Researcher: The target is the antitermination factor NusB from Streptomyces: MAARNKARKRAFQILFEADQRGESVQSVLADWVRHSRTDDRQPPVGEFTMELVEGYAQYADRIDDLIVTYAVDWEIDRMPVVDRNILRLGAYELIWLDETPEPW

The starting binder is a nanobody, numbered sequentially along its chain: EVQLVESGGGLVQPGGSLRLSCAASGGTFSYYTYGWFRQAPGKEREFVAAINEYYGLTAYADSVKGRFTISADNSKNTAYLQMNSLKPEDTAVYYCAKEDLLSPDDWGQGTLVTVSS

A model of the two together, with the target as the first chain:
């Protein structure tokens, strides 16, 4: 599996956790970093995962506005939690990430 | 509409264990996120744990990490919360919910957990 796919999955898990806990994605990322340094069973949080989460955080309000504007028949709060966070991460990568997409 | 039935609550001594069950009926179980929330007397309802079995995702409140484990059995349309090393501060009514943090779709009736000597 490509390293970027693992990083996207980890970023998505952070967004999911933040959504469920009602916490900021930055707070949850900090928890993951702290736990990876104190629990050898937790893998390190990679640079691309941090870039995705921090980058998403910069545009979070604009991303949710886009989702609300263009989502057919759904309010973002009524969307399944997995679906809205897939859209959040995907929108960040598509619109604001300053990198050429890697092949899958 | 999906209906949720909680069970497994009770009185237990500190350090003890309980397993809560959340049985879902009347809808699709496997795609959605199910969570446990709790409300102690005089406090706001707080998040405990959530699982999405389809995507292999879990989340836990910091106060329960390492002590509680959420799981699901899609063949039985049931989510479970294994609670170990229980403390008096875990005393609360525990609620199961489908997709509940931002826009609750369905609610369980709650099951009381009392941790007391």
């Amino acid at each position: 599996m490509a390293a970027r796919n693992k990083a996207r999955k980890r970023a998505f898990q952070i967004l999911f956790e933040a959504d469920q806990r009602g916490e900021s994605v930055q707070s949850v990322l900090a928890d993951w970093v702290r736990h990876s340094r104190t629990d050898d069973r937790q893998p390190p949080v990679g640079e691309f995962t941090m870039e995705l989460v921090e980058g998403y955080a910069q545009y979070a309000d604009r991303i949710d506005d886009l989702i609300v504007t263009y989502a057919v028949d759904w309010e973002i709060d009524r969307m399944p939690v997995v679906d809205r966070n897939i859209l959040r991460l995907g929108a960040y990568e598509l619109i604001w990430l300053d990198e050429t997409p890697e092949p899958w | 509409e999906v209906q949720l039935v909680e069970s497994g609550g009770g009185l237990v001594q500190p350090g003890g264990s309980l397993r809560l069950s959340c049985a879902a009926s009347g809808g699709t179980f496997s795609y959605y996120t199910y969570g446990w929330f709790r409300q102690a007397p005089g406090k706001e309802r707080e998040f405990v744990a959530a699982i999405n079995e389809y995507y292999g995702l879990t989340a836990y409140a910091d106060s329960v990490k390492g002590r509680f484990t959420i799981s699901a059995d899609n063949s039985k349309n049931t989510a479970y919360l294994q609670m170990n090393s229980l403390k008096p501060e875990d005393t609360a009514v525990y609620y199961c919910a489908k997709e509940d943090l931002l826009s609750p779709d369905d609610w369980g009736q709650g099951t009381l957990v009392t941790v007391s000597s």

How does it sit?

Modeller: All structures and outcomes here are computed predictions, untested by experiment. CDR2 and nearby framework cover the target's helical F12, Q13, F16, E17, Q20 and R21, with salt bridges from binder D62 to R21 and binder K65 to E17. CDR1 and CDR3 meet the target's loop residue P80 and the helix after it. Each mutant is compared with the parent, the best design so far.

Researcher: In CDR2, Y55 rests on target V82; in CDR3, L101 grazes target Q20. Is Y55->V with L101->Y better, worse or the same?

Modeller: About the same in prediction, so the parent stays. V55 still meets V82, and Y101 lies against target R78 and M79. A smaller hydrophobe may suffice at 55, though the substitutions could offset each other.

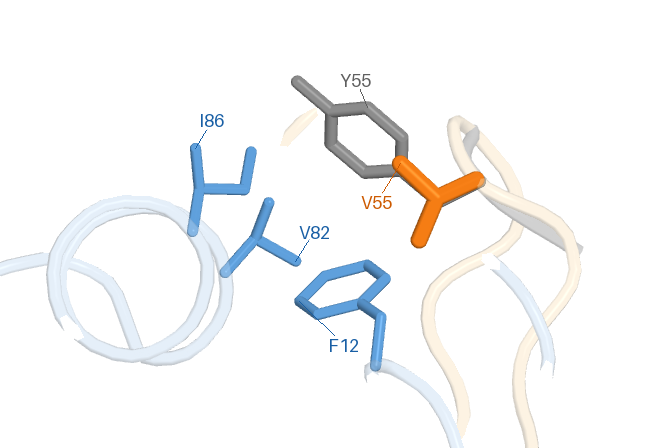
Y55->V near target F12, V82 and I86, with the old side chain gray, the new one orange and target residues blue. These views use one predicted model apiece and draw its polar contacts as dashes; the text counts only contacts that most of the models share.

Researcher: CDR2's L57 covers target F12, Q13 and F16, while CDR3's S103 skims target R78. Is L57->H with S103->K likely to reinforce the interaction?

Modeller: No, likely greatly undermined, with no reliable placement on the target. Histidine may be too polar for those phenylalanines, and lysine could repel R78, but this mutant cannot separate the two.

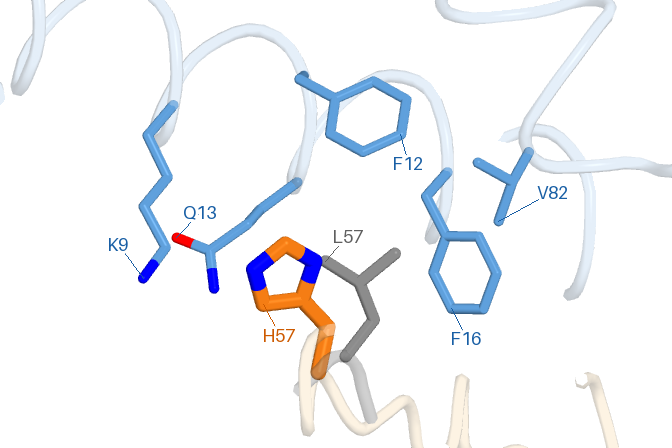
L57->H overlaid on the parent's pose, near target F12, Q13 and F16.

Researcher: CDR1's T33 touches target F16. CDR3's E99 contacts target P80 and hydrogen-bonds to the V81 backbone. True or false: T33->S with E99->T binds less tightly.

Modeller: False; it is predicted to bind more tightly and becomes the parent. S33 makes only light contact, while T99 hydrogen-bonds to target Q20 through backbone and side chain. Binder Y31, N52 and D100 gain contacts with target V82, F16 and P80, respectively. Smaller side chains may let the loops settle closer, though neither substitution can be credited alone.

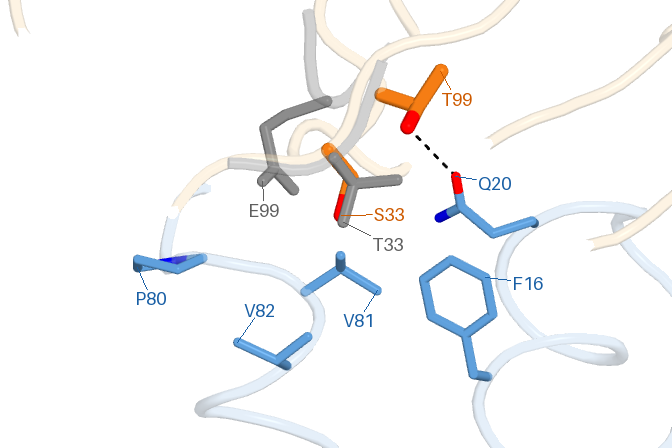
T33->S and E99->T near target F16, Q20, P80 and V81.

Researcher: N52 in CDR2 touches target F16 and V82. Does N52->S bind more tightly?

Modeller: No, less tightly in the model. S52 keeps F16 but loses V82, and binder Y31, Y55 and L102 also lose contacts. Serine is probably too short to fill the space between those target residues.

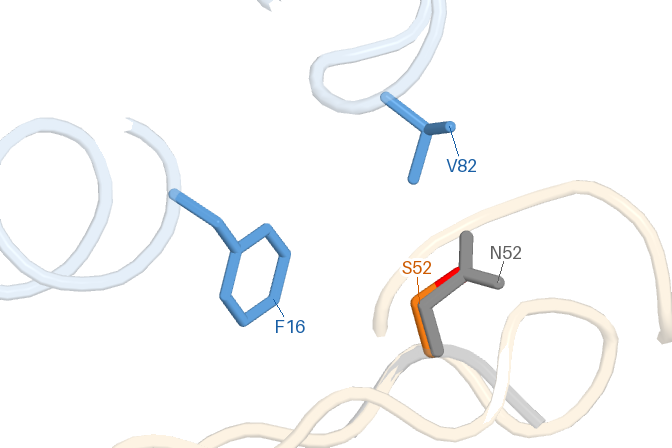
N52->S near target F16 and V82.

Researcher: Binder L57 still covers target F12, Q13 and F16. Summarise the consequence of L57->H alone.

Modeller: Greatly reduced predicted binding, without a dependable pose. Histidine is thus damaging by itself, plausibly because its polar ring nitrogens suit this greasy patch poorly.

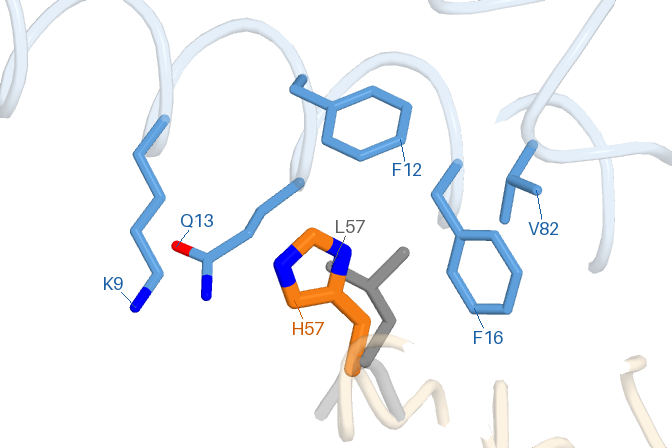
L57->H overlaid on the parent's pose, near target K9, F12, Q13 and F16.

Researcher: Take that same L57, plus L101, which now lies against target R78. Is L57->F with L101->N a weaker or stronger partner?

Modeller: Stronger, the prediction suggests, and both carry forward. F57 keeps leucine's contacts and reaches target K9, while N101 stays against R78. A larger nonpolar ring may cover the patch better, and a polar residue may suit arginine, but their shares are unknown.

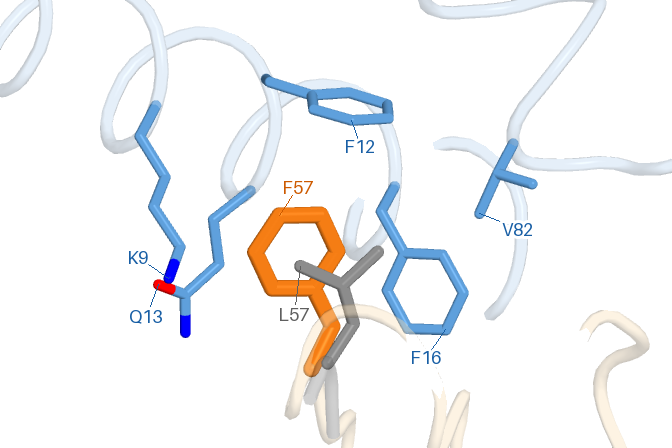
L57->F near target K9, F12, Q13 and F16.

Researcher: Binder Y55 now touches target F12, V82 and I86. CDR3's D100 meets target P80 and forms hydrogen bonds with the V81 backbone and R84. Is Y55->G with D100->K better, worse or the same?

Modeller: Far worse in prediction, with no credible binding mode. Glycine removes a hydrophobic side chain, and lysine brings positive charge near target R78 and R84. Either could be responsible.

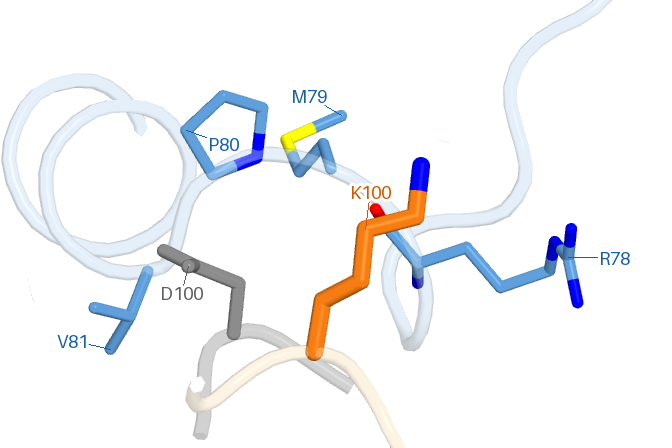
D100->K overlaid on the parent's pose, near target R78, M79, P80 and V81.

Researcher: CDR1's Y31 lies against target P80, V82 and D83, hydrogen-bonding to D83. Is Y31->F likely to reinforce the interaction?

Modeller: No, likely badly undermined. F31 holds no stable contact, and binder Y32, Y55 and L102 lose contacts too, despite gains at F57, A59 and K65. Only a hydroxyl is removed, so its bond to D83 probably anchors the ring.

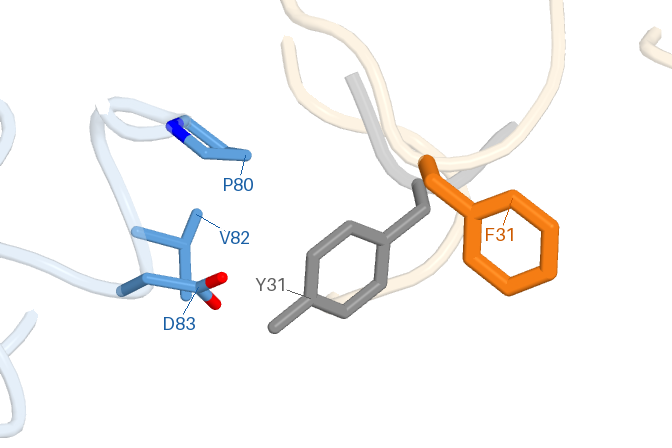
Y31->F near target P80, V82 and D83.

Researcher: Binder Y31 has those same contacts, and CDR2's A59 sits against target E17 and R21. True or false: Y31->H with A59->Q binds less tightly.

Modeller: True, much less tightly by prediction, and its placement is uncertain. Histidine may not reach D83, and glutamine may crowd the helix; their effects are not separated.

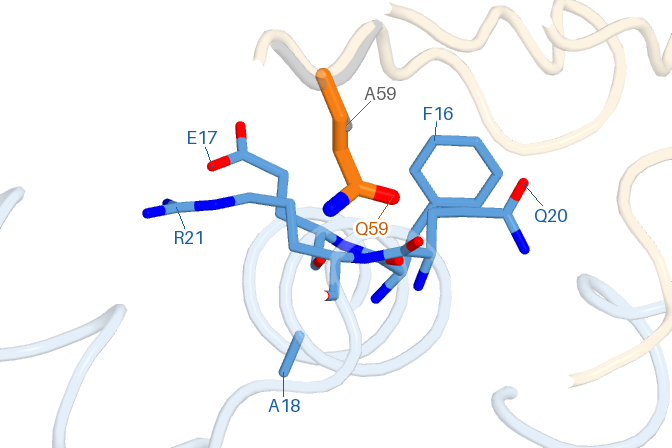
A59->Q overlaid on the parent's pose, near target F16, E17, Q20 and R21.

Researcher: In CDR2, I51 brushes target F16, and N52 contacts F16 and V82. Does I51->V with N52->R bind more tightly?

Modeller: No, it is expected to bind far less tightly, and no trustworthy pose emerges. A long, charged arginine seems ill suited to that hydrophobic space, although valine may contribute.

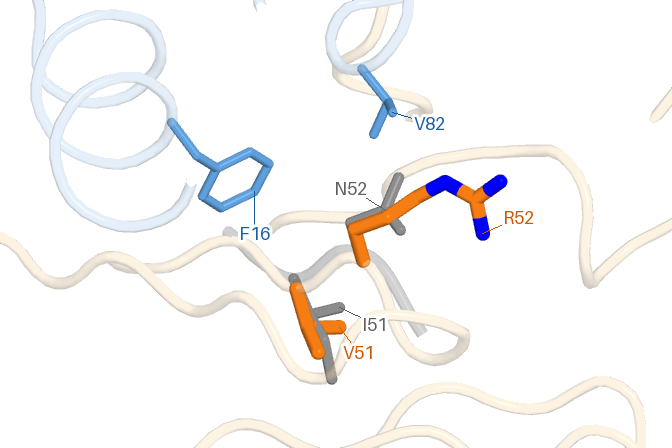
N52->R and I51->V near target F16 and V82.

Researcher: Binder Y31 contacts target P80, V82 and D83, and N101 contacts target R78. Summarise the consequence of Y31->F with N101->Q.

Modeller: Sharply reduced binding in the model. Q101 hydrogen-bonds to R78, but F31 retains only P80, and binder Y32 and Y55 again lose contacts. The new bonds apparently cannot make up for the missing hydroxyl.

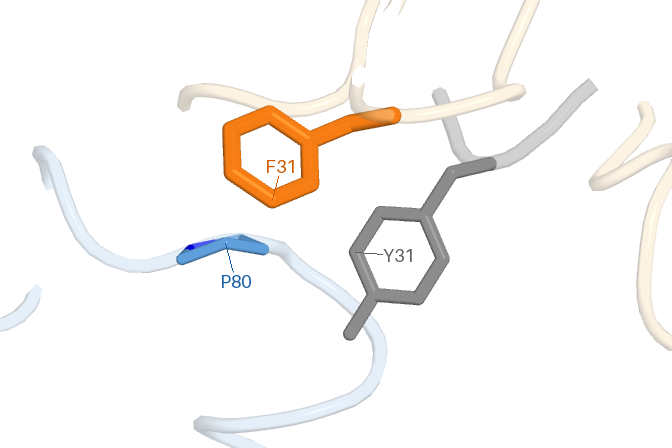
Y31->F near target P80, with the parent overlaid on the mutant's pose.

Researcher: Binder Y55 sits among target F12, V82 and I86. Is Y55->I a weaker or stronger partner?

Modeller: Stronger, it appears from the prediction, and it becomes the parent. I55 keeps F12 and V82 and trades I86 for F16, while binder N52 lets go of V82. A compact, branched hydrophobe probably fits this nonpolar surface better than tyrosine.

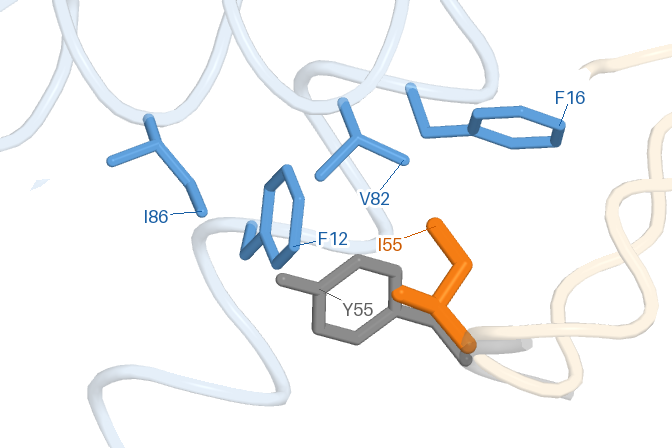
Y55->I near target F12, F16, V82 and I86.

Researcher: Binder F57 covers target K9, F12, Q13 and F16, and D100 engages target P80, V81 and R84. Is F57->L with D100->R better, worse or the same?

Modeller: Far worse by prediction, with no settled pose. Leucine was tolerated earlier, so suspicion falls on arginine, which replaces a hydrogen-bond acceptor with positive charge near R84. That effect is not isolated, however.

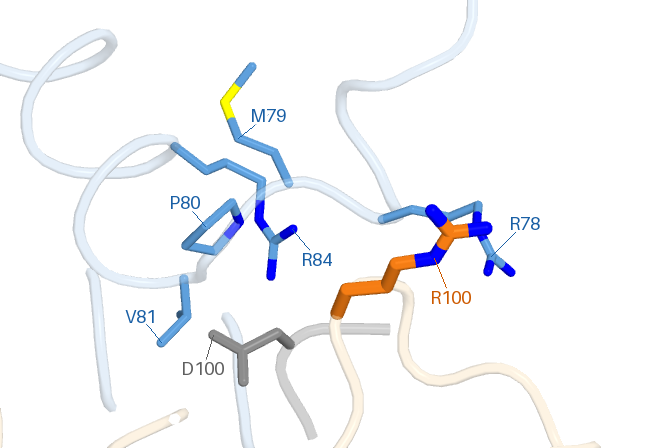
D100->R overlaid on the parent's pose, near target R78, P80, V81 and R84.

Researcher: Binder Y31 still hydrogen-bonds to target D83, and A59 touches target E17. Is Y31->F with A59->H likely to reinforce the interaction?

Modeller: No, likely severely undermined, leaving the binder's position unresolved. Y31->F was very costly alone, so this says little about histidine at 59.

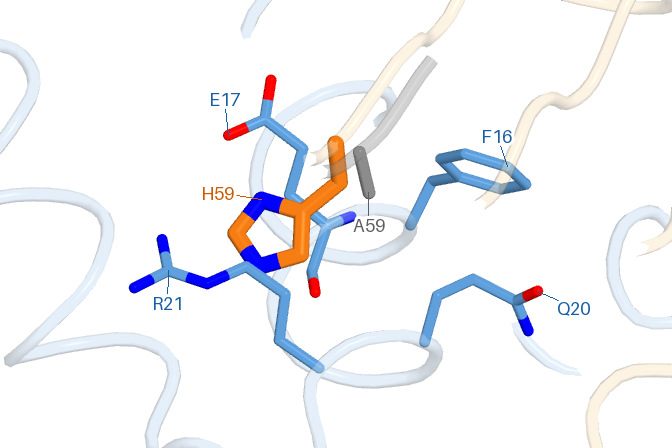
A59->H overlaid on the parent's pose, near target F16, E17, Q20 and R21.

Researcher: Consider binder Y31 again, against target P80, V82 and D83. True or false: Y31->S binds less tightly.

Modeller: True, far less tightly in the model. S31 makes no lasting contact; binder Y32 loses target P80, and Y60 loses its backbone bond to target R21. Serine has a hydroxyl, but presumably lacks the reach and surface of tyrosine's ring.

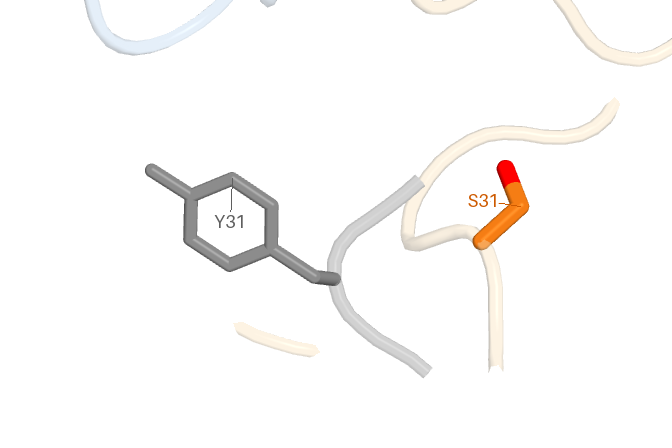
Y31->S, with the parent overlaid on the mutant's pose and no target residue close enough to draw.

Researcher: Binder N101 now only grazes target D77 and R78. Does N101->G bind more tightly?

Modeller: No, less tightly by prediction. G101 faintly touches those residues plus target M79 and R84. The contacts do not explain the loss; glycine may loosen CDR3.

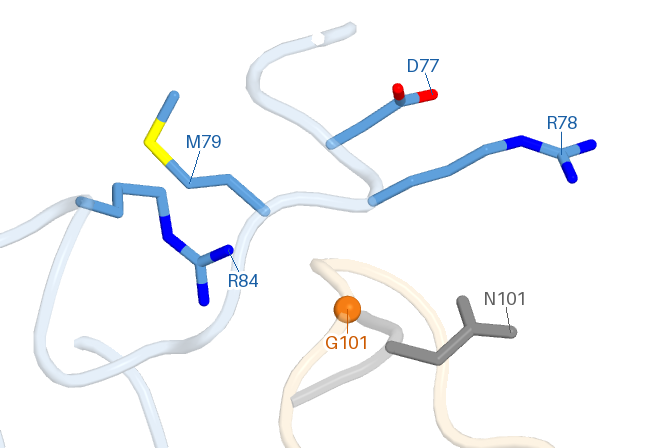
N101->G near target D77, R78, M79 and R84.

Researcher: Which design is best overall?

Modeller: The one carrying T33->S, Y55->I, L57->F, E99->T and L101->N. It is predicted to bind far better than the start, with a confidently modelled interface: EVQLVESGGGLVQPGGSLRLSCAASGGTFSYYSYGWFRQAPGKEREFVAAINEYIGFTAYADSVKGRFTISADNSKNTAYLQMNSLKPEDTAVYYCAKTDNLSPDDWGQGTLVTVSS

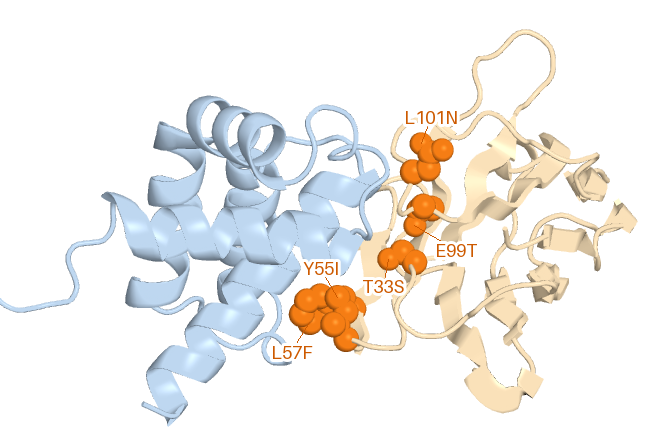
The final complex, with the target pale blue, the binder pale orange and side chains that differ from the start as orange spheres.

Researcher: What does this target want from a binder?

Modeller: The predictions favor nonpolar cover for the target's F12, F16 and V82: isoleucine at binder 55 and phenylalanine at 57, with asparagine beside them at 52. They favor tyrosine at 31, its ring against target P80 and V82 and its hydroxyl available to D83. In CDR3, the preferred design has T99 hydrogen-bonding to target Q20, D100 engaging V81 and R84, and L102 pairing backbones with D77. Framework F47, Y60 and D62 hold the target's Q20 and R21 region, though none was varied.

The predictions argue against replacing binder Y31, and against histidine at 57, serine at 52 or glycine at 101. Positive charge at 52, 100 or 103, glycine at 55 and larger residues at 59 also look unfavorable, but each appeared only alongside another substitution.